The target is a c-type cytochrome from Pseudomonadota.

Target sequence: MRFALGAAVLIVVSGRLLASDADGQAALELGKDVFTSLAEPRCSVCHTLADAGAAGKVGPSLDEQQPTEDDVKLSIMEGGGVMPPYAGILTPEQIDAVAKYVSSVAGKTQ

Starting minibinder: SEELREYLEQFKRGEISAEEEAAQFSDDPDALEIARGIAKIYKARGDLEGFVERMEKLIEILEAQ

Computed backbone of the complex, before any changes:
Amino acid sequence: MRFALGAAVLIVVSGRLLASDADGQAALELGKDVFTSLAEPRCSVCHTLADAGAAGKVGPSLDEQQPTEDDVKLSIMEGGGVMPPYAGILTPEQIDAVAKYVSSVAGKTQ
Amino acid sequence: SEELREYLEQFKRGEISAEEEAAQFSDDPDALEIARGIAKIYKARGDLEGFVERMEKLIEILEAQ
């Protein structure tokens, strides 16, 4: 996806149609930030996800698994294997954002 | 490795902290970050069995590399 969204100021050409896309874009940006920086341990250290520049090999490749949004959310909340549970550590907003981000980008950058 | 497993046994006996166990992964910077994050979550949640299982699996993964 071409990064075309800045502040709402510069999307006047498409007007109202970009408002819902801007809300979705903000959630994707937060999700990527959680994945690469805000989670501890960082998701990127364990998982491969090309959109994030992540090549972690301790956990499964998300580009190969292509999990659903619900699968990602459940895994983040409960953990499994080496992956610790993040419920109560990350906020619900952060968990929702990273689940949406991962499910939307996994396997899409070949 | 046998050294990492020995430190985990020391942790289970109460001889070292979760942070001290995590620090033993220092030869692999990625594993060190993972171990420290798991230790931090353990300190926040107190799930001893979960911490031990995750450290055992991390060791297994490193040994398979």

All structures and binding outcomes here are computed predictions, and none has been measured.

## Trial 1: position 2

The starting design is the first template, the best design so far. Its glutamate 2, in helix 1 with no steady target contact, changes to aspartate. The variant ranks better and becomes the template. Asp2 makes no steady contact either, and binder Arg45 loses its hydrogen bond to the backbone of target Pro85. The contacts do not explain the gain.

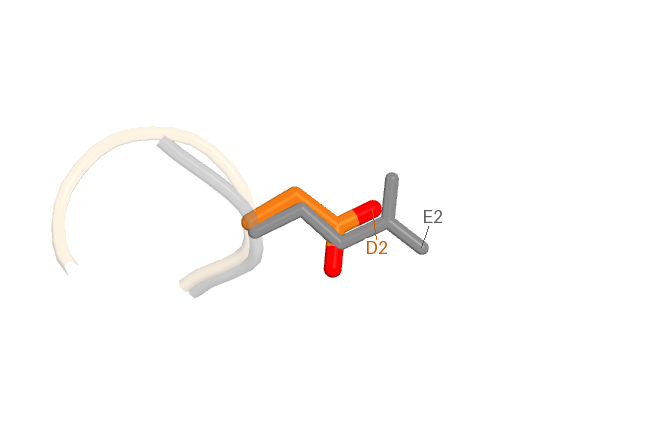
Glutamate 2 to aspartate, old side chain gray and new orange, with no target residue (blue in close-ups) near enough to draw. Here and below, any dashes link polar atoms that lie close in one sampled model; the text counts only contacts that most of the models share.

## Trial 2: position 44

Alanine 44, which grazes target Ile89 from helix 3, changes to lysine. This ranks worse. Lys44 lies against Ile89 and hydrogen-bonds to the target's Gly88 backbone, but binder Arg45 loses its bond to target Ala87, and other contacts shift. The rearrangement may cost more than the lysine adds.

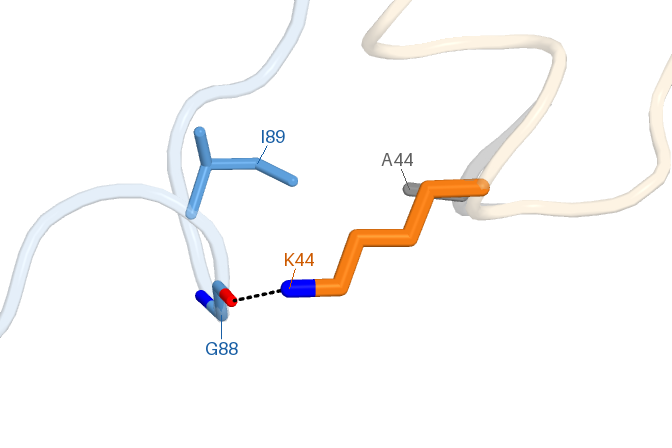
Alanine 44 to lysine, with target Gly88 and Ile89.

## Trial 3: position 37

Glycine 37 in helix 3, lightly touching target Glu40 and Pro41, changes to methionine. The design ranks far worse, and no reliable complex is predicted. Glycine probably lets the helix approach this loop too closely for a bulky side chain to fit.

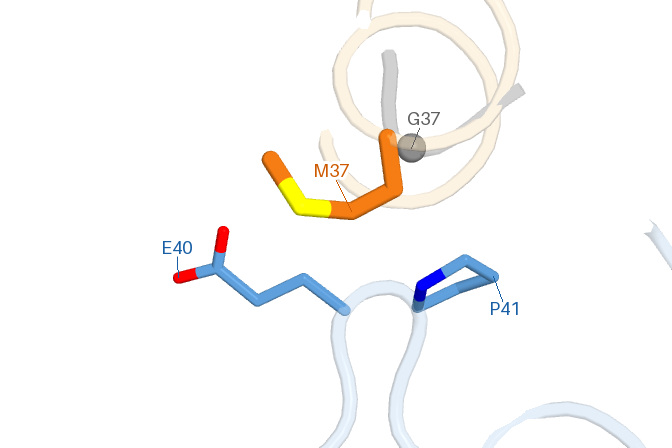
Glycine 37 to methionine, with target Glu40 and Pro41.

## Trial 4: position 45

Arginine 45 changes to valine. In the template, this helix 3 residue rests on target Pro85 and hydrogen-bonds to the Ala87 backbone. The ranking is about the same, so the template stays. Val45 only brushes target Ile89, suggesting that the arginine's contacts are dispensable here.

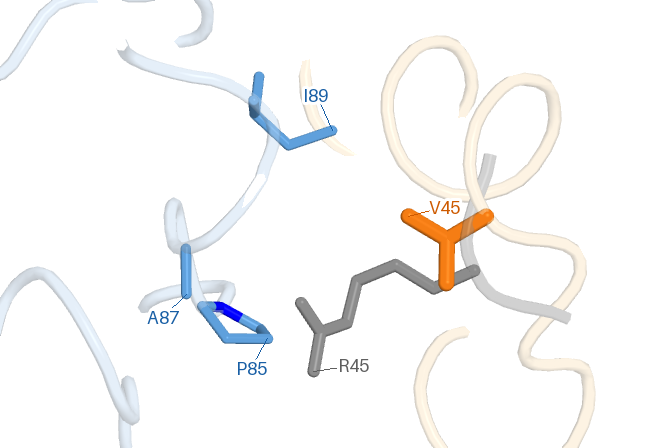
Arginine 45 to valine, with target Pro85, Ala87 and Ile89.

## Trial 5: positions 41 and 45

Isoleucine 41, against target Pro84 and Tyr86, changes to valine, and arginine 45, at target Pro85 and Ala87, to tyrosine. Together they rank worse. Val41 meets target Pro84, Pro85 and Ile89 but leaves Tyr86, while Tyr45 keeps the arginine's contacts and adds Ile89. Valine's shorter reach could matter, though neither change is isolated.

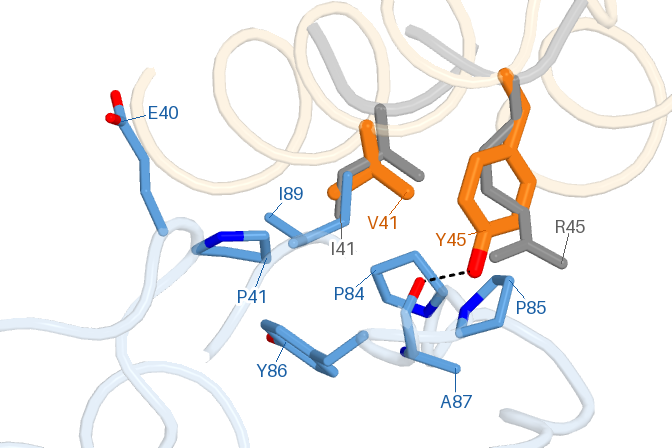
Isoleucine 41 to valine and arginine 45 to tyrosine, with target residues including Pro84, Pro85, Tyr86 and Ile89.

## Trial 6: positions 33 and 34

In helix 3, glutamate 33 changes to alanine and isoleucine 34 to methionine. Glu33 forms a salt bridge and a backbone hydrogen bond with target Arg42 and touches Val45; Ile34 nestles against target Val45, Cys46 and Val58. The pair ranks worse. Met34 keeps the same partners, whereas Ala33 only skims the surface. The lost charge pairing is a plausible cause, but methionine's shape may also contribute.

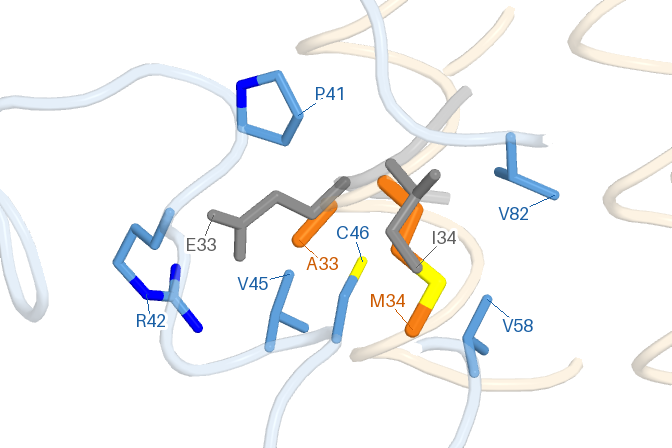
Glutamate 33 to alanine and isoleucine 34 to methionine, with target residues including Arg42, Val45, Cys46 and Val58.

## Trial 7: position 34

Isoleucine 34, in contact with target Val45, Cys46 and Val58, changes to valine. The result ranks far worse. Val34 only grazes target Pro41, Val45, Cys46 and Val82. One carbon smaller, it seems unable to fill this hydrophobic patch.

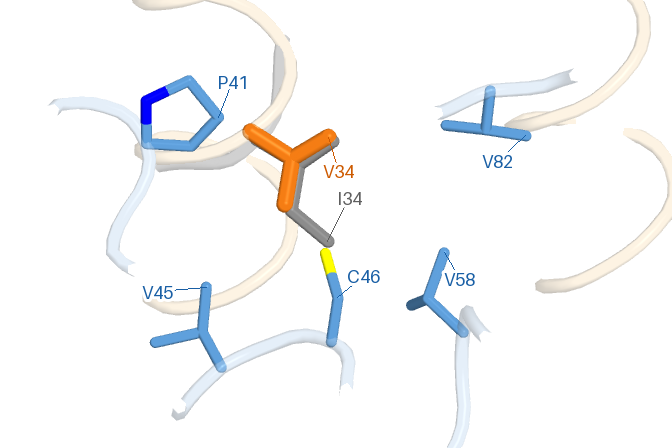
Isoleucine 34 to valine, with target Pro41, Val45, Cys46, Val58 and Val82.

## Trial 8: position 58

Leucine 58 in helix 4, resting on target Val82, changes to phenylalanine. It ranks about level with the template, which is retained. Phe58 has no steady contact, and binder Ile34 and Arg54 lose packing, while binder Leu4 and Arg5 reach target Val58 and binder Leu8 reaches Val82. The binder appears to settle differently, with helix 1 compensating.

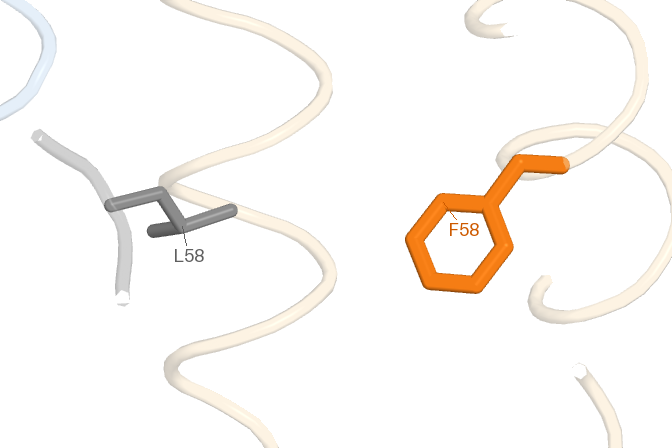
Leucine 58 to phenylalanine, with the old binder laid onto the new pose and no target residue near enough to draw.

## Trial 9: positions 37 and 40

Glycine 37, close to target Glu40 and Pro41, changes to valine, and lysine 40, salt-bridged to target Glu40, to tyrosine. This combination ranks far worse and yields no trustworthy binding arrangement. Crowding at position 37 would agree with trial 3, although the change at 40 also removes a favorable charge.

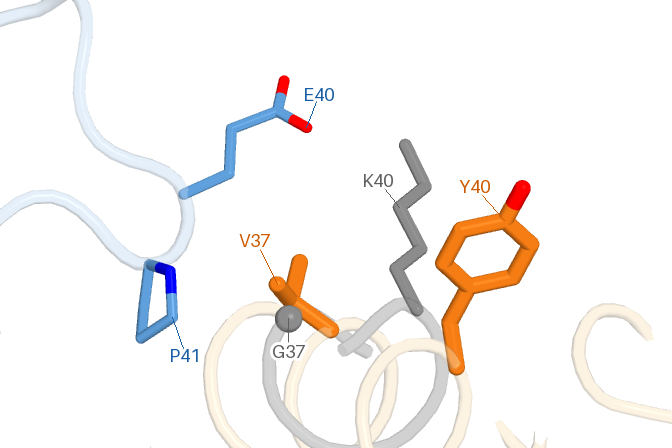
Glycine 37 to valine and lysine 40 to tyrosine, with target Glu40 and Pro41.

## Trial 10: positions 40 and 45

Lysine 40, paired with target Glu40, changes to glutamate, and arginine 45, at target Pro85 and Ala87, to threonine. The variant ranks worse. The new glutamate makes no steady contact, Thr45 just brushes target Ile89, and binder Ile38 and Ile41 leave target Pro84 and Tyr86, respectively. Since valine is tolerated at 45, placing like charges together at 40 is the likelier, though unproven, cause.

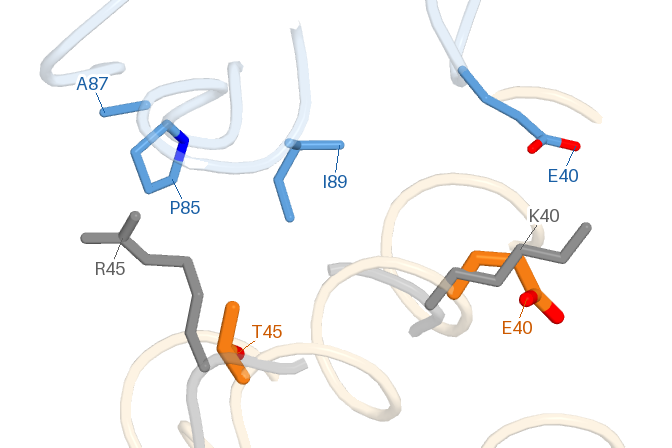
Lysine 40 to glutamate and arginine 45 to threonine, with target Glu40, Pro85, Ala87 and Ile89.

## Trial 11: position 54

Arginine 54, lying against target Val82 and Pro84 from helix 4, changes to alanine. This ranks better and becomes the template. Ala54 has only slight contact with target Gly81 and Val82, but binder Tyr42 now meets Pro84 and Pro85, and binder Ile41 gains Pro85. Binder Arg45 loses its bond to target Ala87. Removing a long, charged side chain may let helix 3 sit better on the prolines.

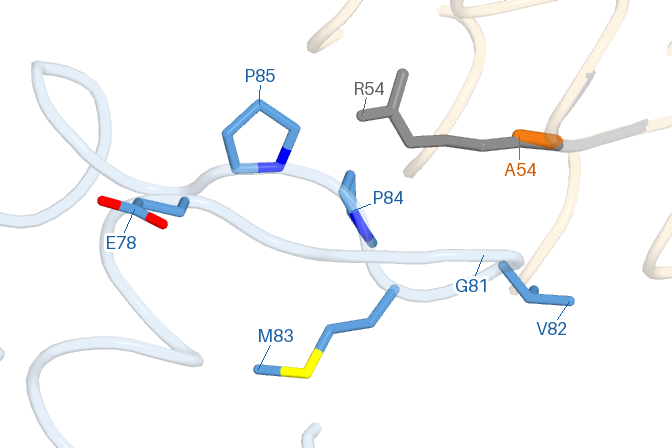
Arginine 54 to alanine, with target residues including Gly81, Val82, Pro84 and Pro85.

## Trial 12: position 34

Isoleucine 34, still against target Val45, Cys46 and Val58, changes to leucine. The design ranks worse. Leu34 keeps Cys46 and Val58 and adds target Pro41 and Val82, but loses Val45. These side chains are the same size, so branching seems to matter as well as volume.

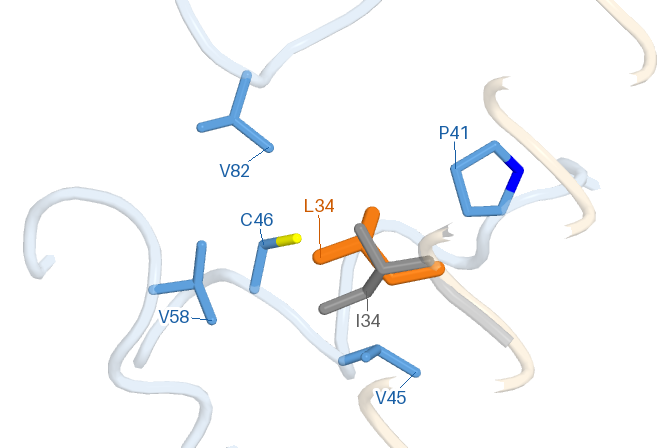
Isoleucine 34 to leucine, with target Pro41, Val45, Cys46, Val58 and Val82.

## Trial 13: positions 38 and 41

Isoleucine 38, on target Val82 and Pro84, changes to arginine, and isoleucine 41, on target Pro84, Pro85, Tyr86 and Ile89, to valine. The pair ranks far worse, with no dependable complex predicted. Burying a charge against nonpolar residues is a likely problem, though Val41, also present in trial 5, may share the blame.

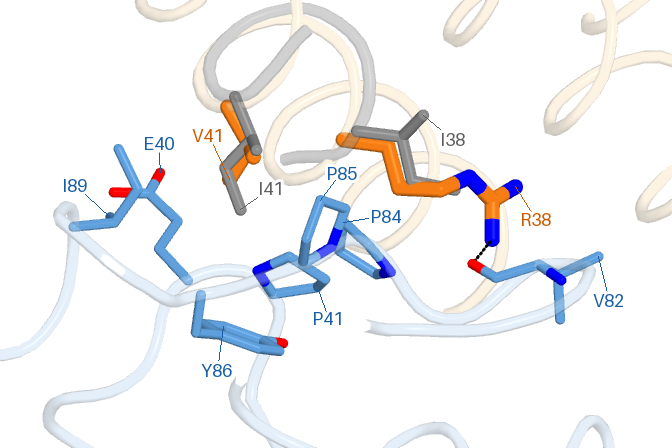
Isoleucine 38 to arginine and isoleucine 41 to valine, with target residues including Val82, Pro84, Pro85 and Tyr86.

## Trial 14: positions 21 and 44

Glutamate 21 in helix 2, without steady target contact, changes to leucine, and alanine 44, grazing target Ile89, to lysine. The result ranks better, and both changes enter the template. Leu21 has no steady contact, Lys44 lies along target Ile89, and binder Arg45 regains its bond to target Ala87. Lysine alone ranked worse in trial 2, before Ala54 was present, so the gain may come from Leu21, from lysine in its new setting, or from both.

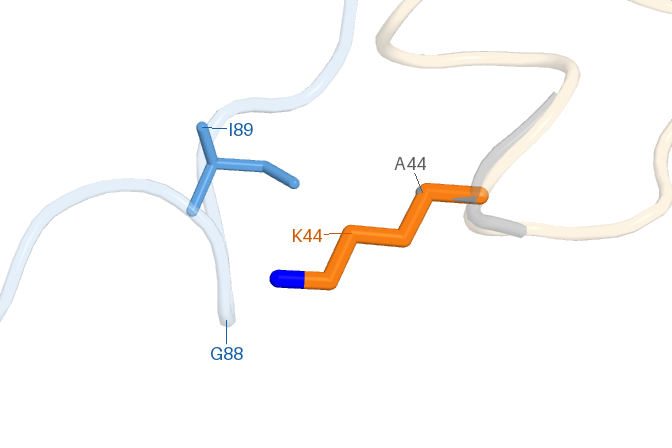
Alanine 44 to lysine, with target Gly88 and Ile89.

## Trial 15: position 57

Lysine 57 in helix 4, touching target Gly81 and Val82, changes to leucine. The ranking hardly moves, and the template keeps lysine. Leu57 retains only Gly81, which suggests that neither the charge nor the Val82 contact matters much here.

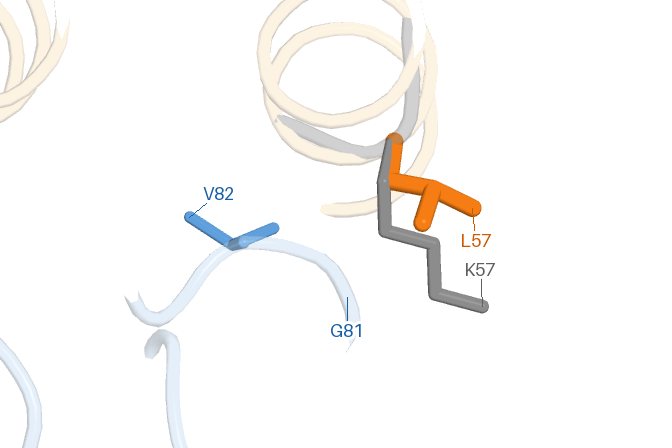
Lysine 57 to leucine, with target Gly81 and Val82.

## Trial 16: position 30

Aspartate 30, against target Val45 early in helix 3, changes to isoleucine. This ranks worse. Although hydrophobic, Ile30 makes only glancing contact with Val45, and binder Glu33 loses its packing and backbone hydrogen bond with target Arg42. Aspartate often stabilizes a helix's first turn and may help position Glu33.

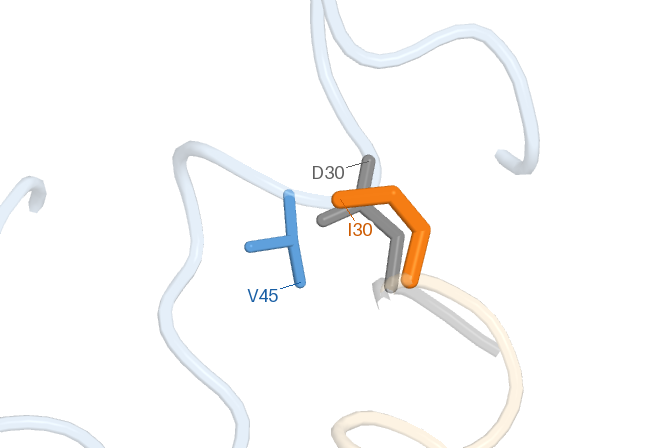
Aspartate 30 to isoleucine, with target Val45.

## Trial 17: position 45

Arginine 45, on target Pro85 and bonded to the Ala87 backbone, changes to tryptophan. The variant ranks worse. Trp45 lies on target Gly88 and Ile89 instead, binder Lys44 bonds to the Gly88 backbone, and binder Tyr42 leaves target Pro84. As valine is tolerated here, the ring's bulk seems a likelier cause than the missing arginine.

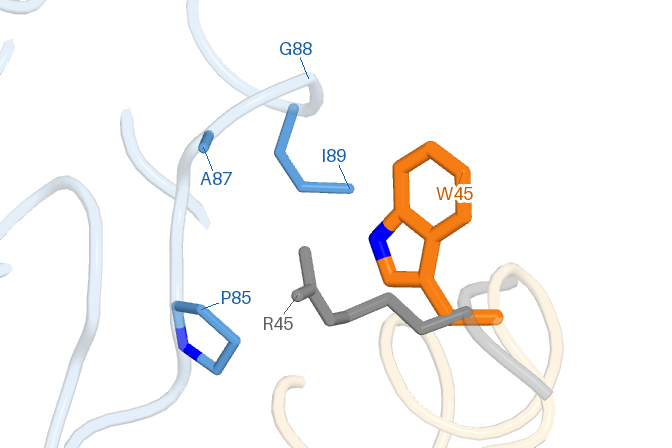
Arginine 45 to tryptophan, with target Pro85, Ala87, Gly88 and Ile89.

## Trial 18: position 65

Glutamine 65, the binder's last residue, hydrogen-bonds to the backbone of target Lys57 and changes to glutamate. It ranks worse. Glu65 has no steady contact, and binder Glu33 loses its packing and backbone bond with target Arg42. Glutamine's amide can donate a hydrogen bond whereas a carboxylate cannot, which may explain the loss.

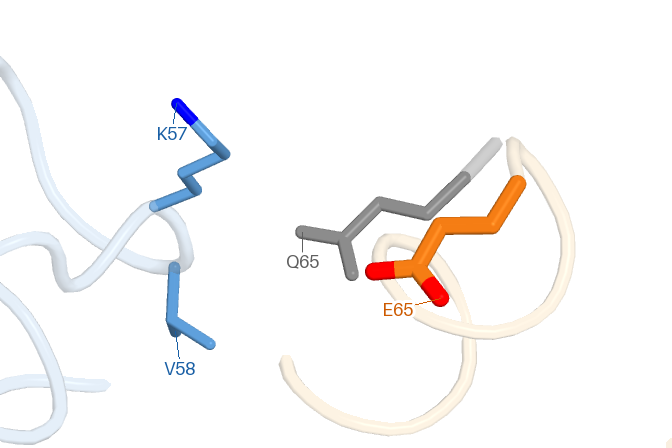
Glutamine 65 to glutamate, with target Lys57 and Val58.

## The final design

The best design is the template from trial 14, carrying Asp2, Leu21, Lys44 and Ala54. It ranks far better than the start, and its interface is predicted with confidence.

Final sequence: SDELREYLEQFKRGEISAEELAAQFSDDPDALEIARGIAKIYKKRGDLEGFVEAMEKLIEILEAQ

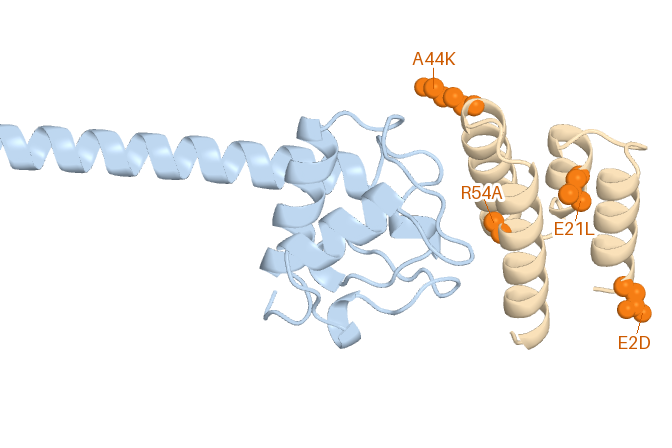
The final complex, target pale blue and binder pale orange, with side chains that differ from the start as orange spheres.

## What the target wants

The predictions favor a close hydrophobic fit along binder helix 3. Isoleucine suits position 34, against target Val45, Cys46 and Val58, better than valine or leucine. Glycine at 37 appears to leave needed room. Binder Ile38, Ile41 and Tyr42 cover the target's loop around Pro84, helped by a small residue at 54, while binder Leu58 and Ile61 meet target Val82 and Val58, respectively.

Around this core, the models favor binder Asp30 beside target Val45 and a hydrogen-bond donor at 65. Binder Glu33 facing target Arg42 and binder Lys40 facing target Glu40 also look worth keeping, though neither is changed alone. Binder position 57 tolerates leucine and 45 tolerates valine, while the value of Lys44 remains uncertain. The predictions argue against bulk at 37, large rings at 45 and, less conclusively, a charge at 38, an acid at 40 or a shorter side chain at 41.